The starting design is a 63-residue minibinder that rests an N-terminal loop and its first and third helices against the target, guanine nucleotide exchange factor MSS4 homolog. All structures and binding changes here are computed predictions, not measurements.

Target sequence: MDGNNECSNKTETEPKHFEKEIEDGMNRRTIKCKYCQSVILTPGSGDYFERDFQLPLMKQKKEACPETECVSSFWVVKDMFTFQNVGFSNTVGTTKYLTCADCEAGPIGYHDLNTRISYVALNRVSHTN

Starting design: QNFYNYGFELDEMLEYFPEEFREELMAWLRERGAHTYEEKREVFRKNQKEIFRRVREWRAARQ

Binder residues F8, M13, Y16, F17, F52 and V55 cover a hydrophobic patch formed by target M80, F81 and F88. Around it, binder E15, K49 and R59 make salt bridges with target R116, D102 and D79, respectively. Every edit is made to the binder, and each design is compared with the baseline, the best design so far.

## Design 1: F8V and F17G

Loop residue F8 lies against target M80, F88, K96 and L113, and loop residue F17 against target F81. What happens with F8V and F17G?

Prediction: Predicted binding is weaker, and the edits are dropped. The binder cannot be placed with confidence. Losing both rings probably removes hydrophobic coverage, though their separate effects are unknown.

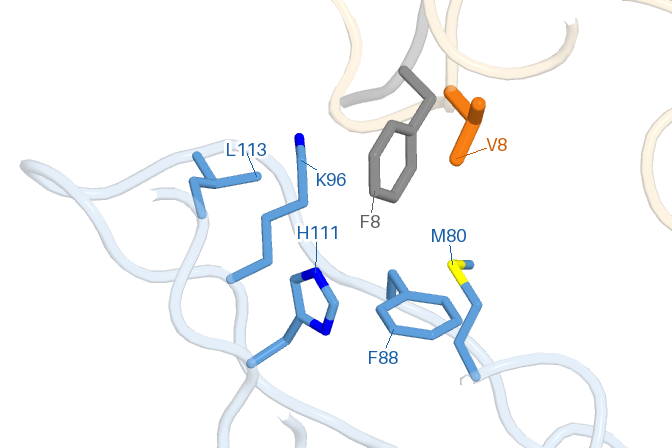
F8V, overlaid on the earlier pose, with the old side chain gray, the new one orange, and target M80, F88, K96, H111 and L113 blue. Here and below, any dashes link polar atoms that lie close in one sampled model; the text goes by what most predictions agree on, which may be fewer bonds.

## Design 2: R56A

R56 in helix 3 touches target Q84 and hydrogen-bonds to its backbone. What does R56A do?

Prediction: Predicted affinity is about the same, so the baseline stays. Alanine makes no steady contact and the pose shifts, suggesting that the arginine's hydrogen bond is dispensable here.

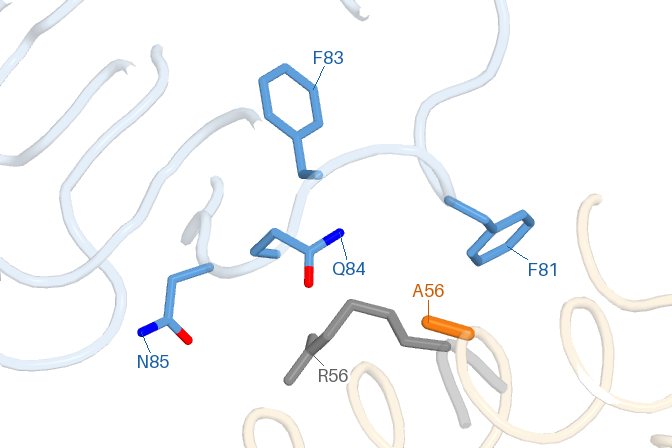
R56A beside target F81, F83, Q84 and N85.

## Design 3: F52Q

F52 in helix 3 rests on target M80 and F88. How does the polar edit F52Q fare?

Prediction: It roughly matches the baseline in silico and is not kept. Glutamine only grazes target F83, Q84, V86 and F88, while binder R56 replaces R59 against target F81. The other hydrophobic residues may cover the patch adequately.

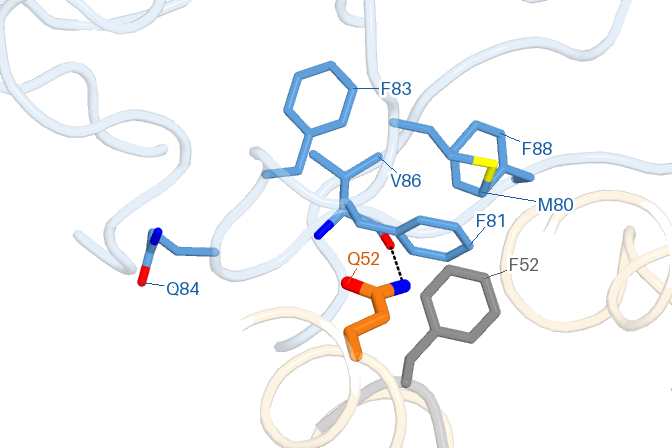
F52Q among target M80, F83, V86 and F88.

## Design 4: N5F and G7Y

In the N-terminal loop, N5 has no steady target contact, and G7 makes a backbone hydrogen bond to target K96. What follows from N5F and G7Y?

Prediction: Predicted binding hardly changes, and neither edit is kept. F5 meets target K62, Y7 meets target N90, and the loop gains backbone hydrogen bonds with target F88 and S89. The contacts do not explain why these additions bring no gain.

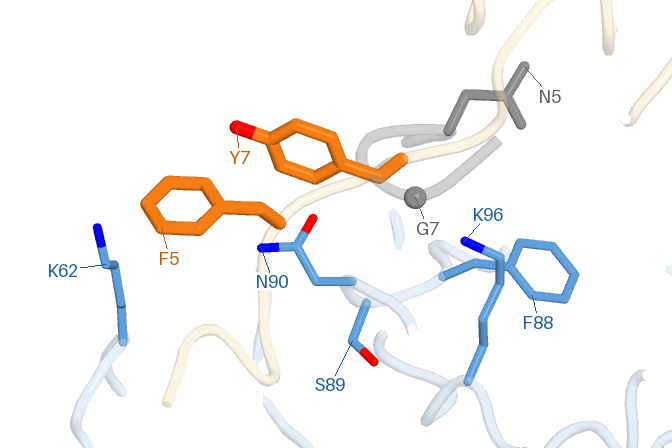
G7Y and N5F with target K62, F88, S89, N90 and K96.

## Design 5: E15L

E15 in helix 1 forms a salt bridge with target R116. Does removing its charge with E15L matter?

Prediction: Predicted affinity holds level, and the baseline stands. L15 makes a backbone hydrogen bond to target R116. The salt bridge may add little, as is common where water competes for charges.

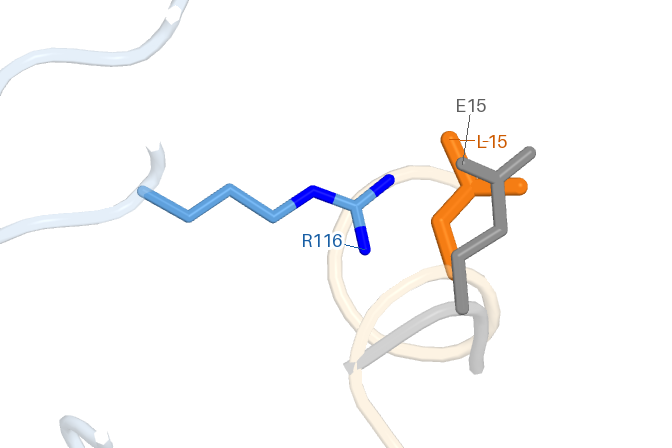
E15L next to target R116.

## Design 6: R59M

R59 in helix 3 pairs with target D79 and leans on target F81. What is the effect of R59M?

Prediction: The design performs much like the baseline in silico and is set aside. Methionine loses the salt bridge but still lies against target F81, so nonpolar contact may compensate.

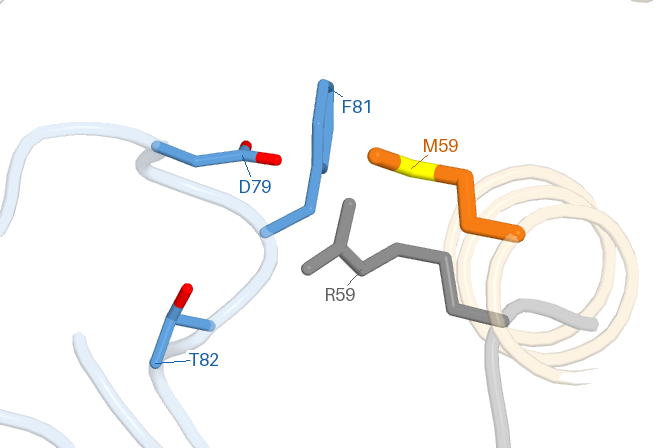
R59M near target D79, F81 and T82.

## Design 7: Q1Y and G7N

Q1, at the start of the loop, has no steady target contact, while G7 bonds through its backbone to target K96. How do Q1Y and G7N perform?

Prediction: Predicted binding is essentially unchanged, and the baseline remains. Y1 finds no partner. N7 touches target S89 and retains the backbone bond, which evidently does not require glycine.

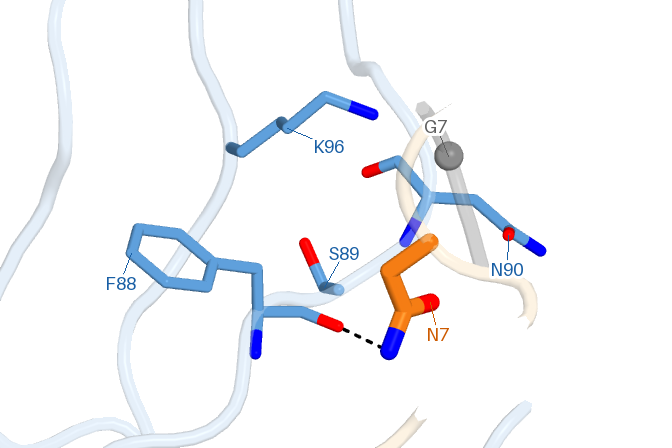
G7N alongside target F88, S89, N90 and K96.

## Design 8: Y6E and E23P

Loop residue Y6 brushes target F88 and N90, and E23 in helix 2 makes no lasting contact. What comes of Y6E and E23P?

Prediction: Predicted affinity is similar, so neither edit carries forward. E6 only skims target K62, F88 and N90, and P23 stays unengaged. Both positions seem peripheral in this pose.

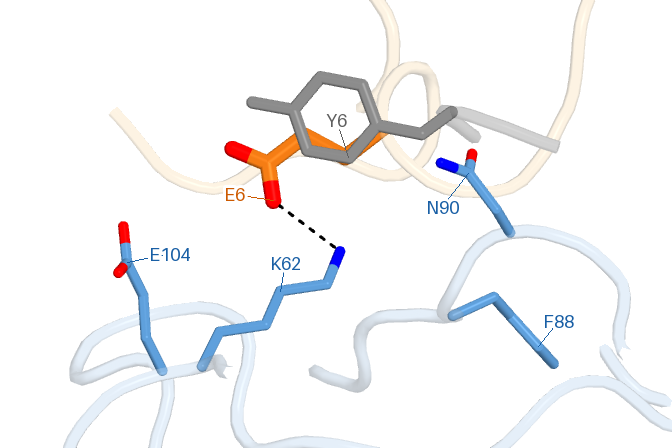
Y6E with target K62, F88, N90 and E104.

## Design 9: F3L

Loop residue F3 lightly touches target F88, S89 and E104. What does the smaller side chain of F3L change?

Prediction: The design about ties the baseline in silico and is not adopted. L3 has no steady contact. As the pose shifts, binder F52 leaves target F88, and R56 takes over from R59 on target F81. The ring's glancing contacts probably contribute little.

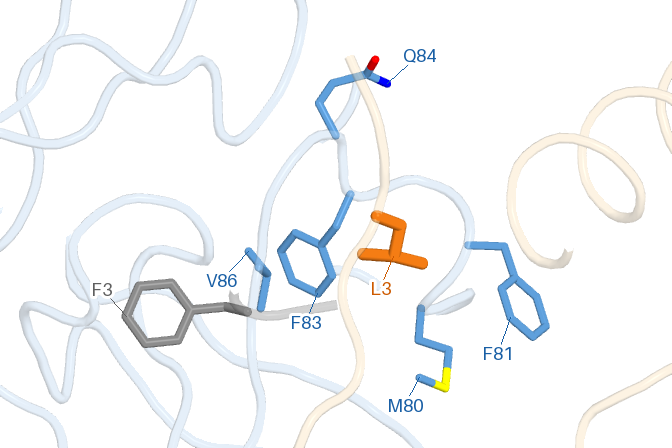
F3L, with the old binder overlaid on the new pose, and target M80, F81, F83, Q84 and V86.

## Design 10: Y4V

Loop residue Y4 sits against target A101. How does Y4V compare?

Prediction: Predicted binding stays about level, and tyrosine is retained. The pose moves and valine just reaches target S89, suggesting that the contact with target A101 is not essential.

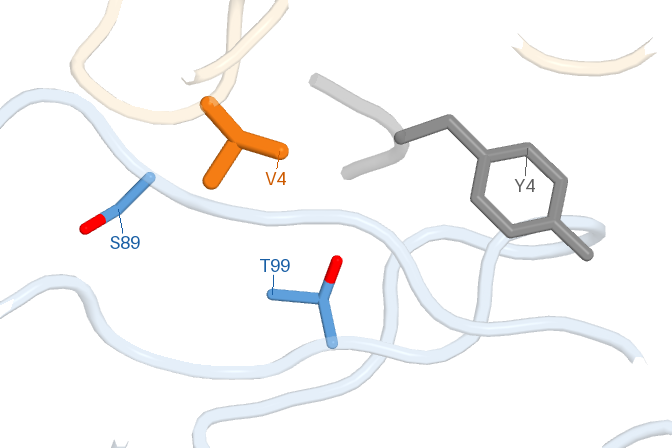
Y4V near target S89 and T99, with the old binder overlaid on the new pose.

## Design 11: R56N

R56 reaches the backbone of target Q84. What if R56N puts a shorter, neutral polar group there?

Prediction: Predicted affinity barely moves, leaving the baseline in place. In a shifted pose, N56 grazes target F81, and binder F52 loses target F88. Again, the bond to target Q84 appears optional.

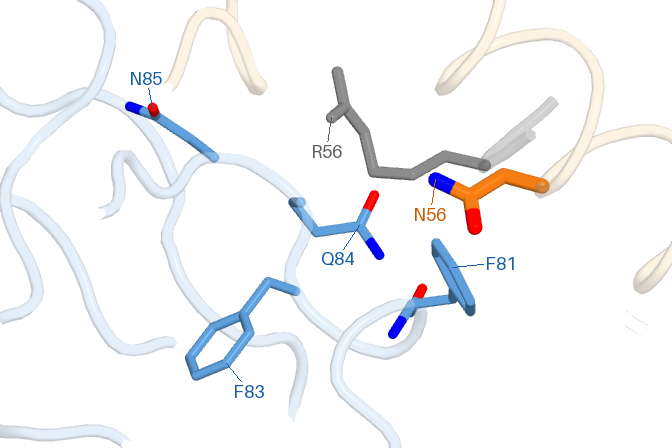
R56N facing target F81, F83, Q84 and N85.

## Design 12: R56Q and R59M

R56 engages target Q84, and R59 engages target D79 and F81. What happens when R56Q and R59M remove both charges?

Prediction: The pair is about neutral in silico and is not kept. The pose shifts, with Q56 hydrogen-bonding to the backbone of target F81 and F83. M59 only brushes target D79, and F52 leaves target F88. Gains and losses may cancel.

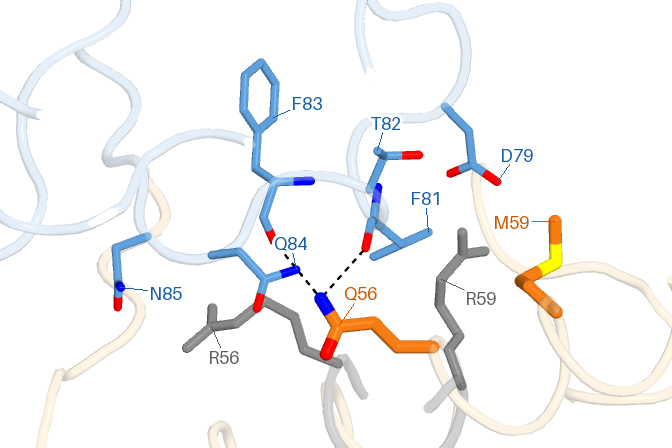
R56Q and R59M beside target D79, F81, F83 and Q84.

## Design 13: Q1K

Q1 has no steady partner on the target. Does adding a positive charge with Q1K make a difference?

Prediction: Predicted binding is much the same, and the baseline holds. Lysine also finds no partner, which may be why. Binder F52 loses its contact with target F88 at no apparent cost.

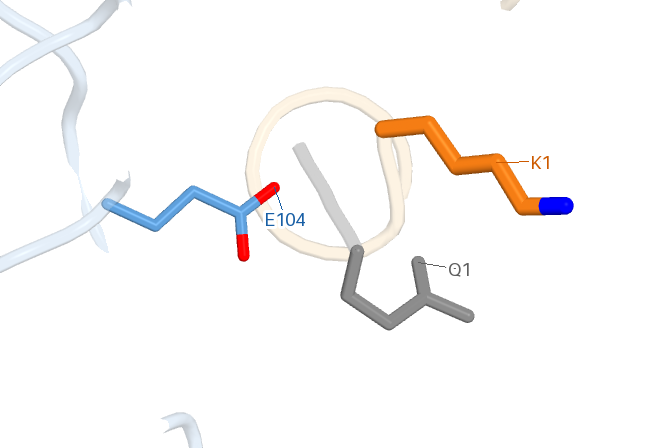
Q1K and target E104.

## Design 14: R59Y

R59 contacts both target D79 and F81. How does an aromatic ring fare there, in R59Y?

Prediction: Predicted affinity is comparable, so the edit is left behind. The salt bridge goes, but Y59 and R56 both rest on target F81. As with methionine, packing may offset the lost charge pair.

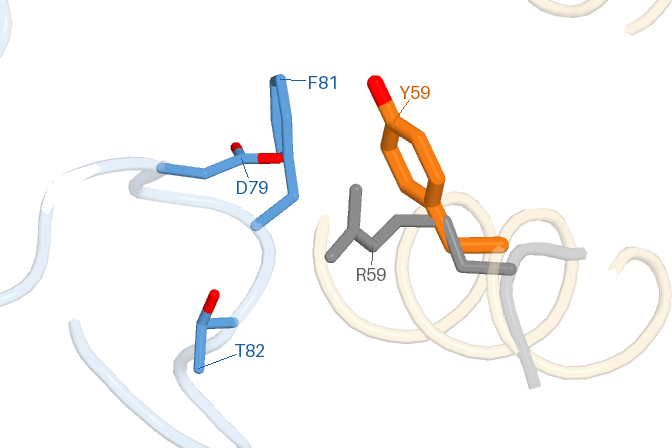
R59Y close to target D79, F81 and T82.

## Design 15: Y37R and R59K

In helix 3, Y37 has no steady target contact, while R59 meets target D79 and F81. What do Y37R and R59K do together?

Prediction: Predicted binding is much stronger, and this design becomes the baseline. K59 keeps the salt bridge with target D79, while R37 makes no steady contact. Binder Q48 and R56 gain hydrogen bonds to the backbone of target V86 and F81, respectively, and K49 meets target N85, although F52 leaves target F88. Helix 3 may be better seated, but neither edit can be credited alone.

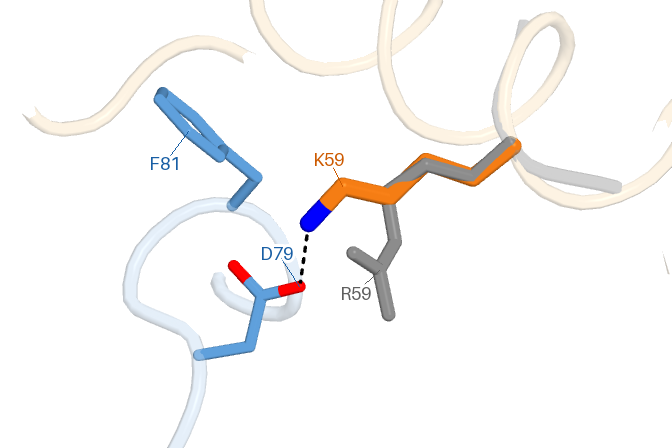
R59K with target D79 and F81, the old binder overlaid on the new pose.

## Design 16: N47M

N47 in helix 3 makes no lasting target contact. What does N47M do to the new baseline?

Prediction: The edit is predicted to improve binding and joins Y37R and R59K in the baseline. M47 has no steady contact either, but the pose shifts. Binder Y6 settles against target P56 and P107, and E9 pairs backbone to backbone with target F88. Meanwhile, Y4 leaves target S89 and T99, and F8 leaves target M80. The benefit seems indirect, perhaps arising from the repositioned loop.

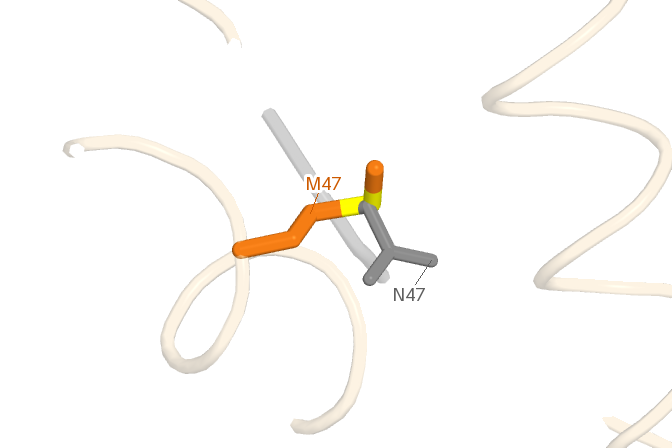
N47M, with no target residue near enough to draw.

## Design 17: F8I

Loop residue F8 now lies against target G87, A101 and E104. How does F8I, branched but still hydrophobic, perform?

Prediction: It underperforms in silico, so phenylalanine stays. I8 contacts target F88 in a shifted pose. Binder E15 and R56 gain polar contacts with target R116 and Q84, but Y6 loses target P56 and P107, and E9 loses its backbone bond. The flat ring may help hold the loop in position.

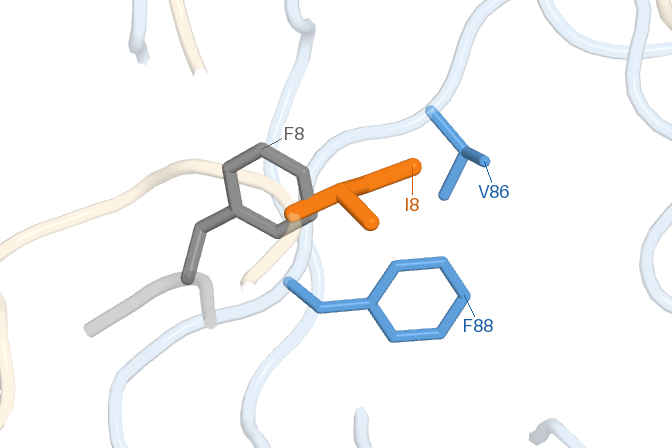
F8I by target V86 and F88, with the old binder overlaid on the new pose.

## Design 18: D11G

D11 in helix 1 has no steady contact with the target. What results from D11G?

Prediction: Predicted affinity is far lower, and the edit is discarded. G11 is also unengaged, but the pose changes. Binder Y4 meets target Y97, and N5 and G7 form backbone bonds with target N90 and F88, while the Y6 packing and E9 bond disappear. Flexible glycine may loosen the helix and displace the adjoining loop.

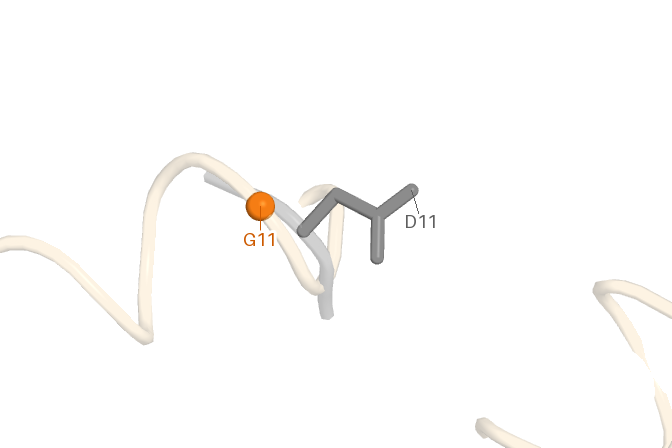
D11G, with the old binder overlaid on the new pose and no target residue near enough to draw.

## Design 19: Y4M and A27R

Loop residue Y4 now grazes target Q60 and K61, and A27 in helix 2 has no steady contact. How do Y4M and A27R fare?

Prediction: Together they are predicted to diminish binding and are not kept. In a shifted pose, M4 nestles against target Y97, T99, G106 and P107, and binder F3 and F8 gain contacts, while R27 finds none. The Y6 packing and E9 bond are again lost. M4 may compete for the site of Y6, though an effect of A27R cannot be excluded.

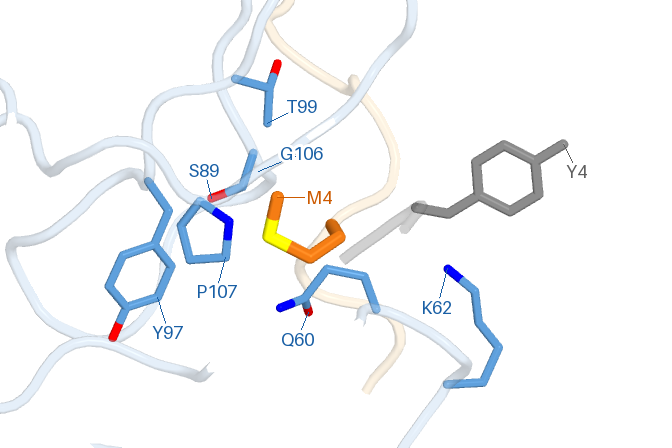
Y4M with target Y97, T99, G106 and P107, the old binder overlaid on the new pose.

## What the predictions favor

The best overall is design 16, which carries Y37R, N47M and R59K. Its predicted binding is far stronger than that of the starting design, and its interface is modelled with confidence.

Final design: QNFYNYGFELDEMLEYFPEEFREELMAWLRERGAHTREEKREVFRKMQKEIFRRVREWKAARQ

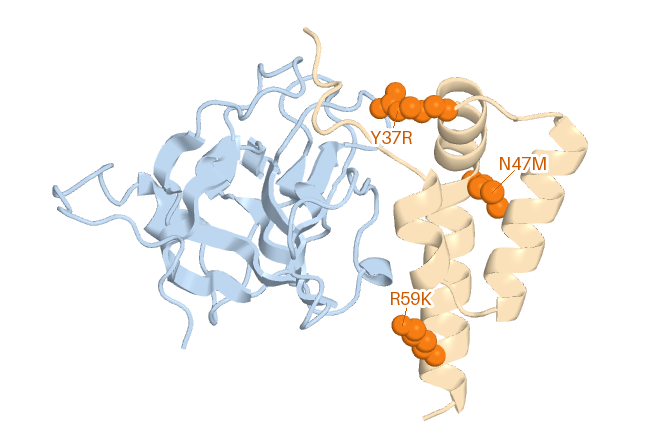
The final complex, with the target pale blue, the binder pale orange and the side chains that differ from the start as orange spheres.

The predictions favor hydrophobic and aromatic side chains over target M80, F81, V86 and F88, supplied by binder M13, Y16, F17, P18, F52 and V55. They also favor a loop that places binder Y6 against target P56 and P107, F8 against target G87, A101 and E104, and the E9 backbone against that of target F88.

Polar residues border this core. In the final model, binder R37 and R41 pair with target E104, binder K59 with target D79, and binder E12 with target K96, while Q48 and R56 hydrogen-bond to the target backbone. Arginine at binder position 37 and lysine at 59 are supported as a pair, and methionine at 47 appears to help indirectly. Positions 56 and 59 tolerate several replacements in the starting design.

The predictions argue against replacing the ring at binder position 8 with a branched side chain, putting glycine at position 11 in helix 1, or gaining loop contacts at the expense of those made by binder Y6 and E9.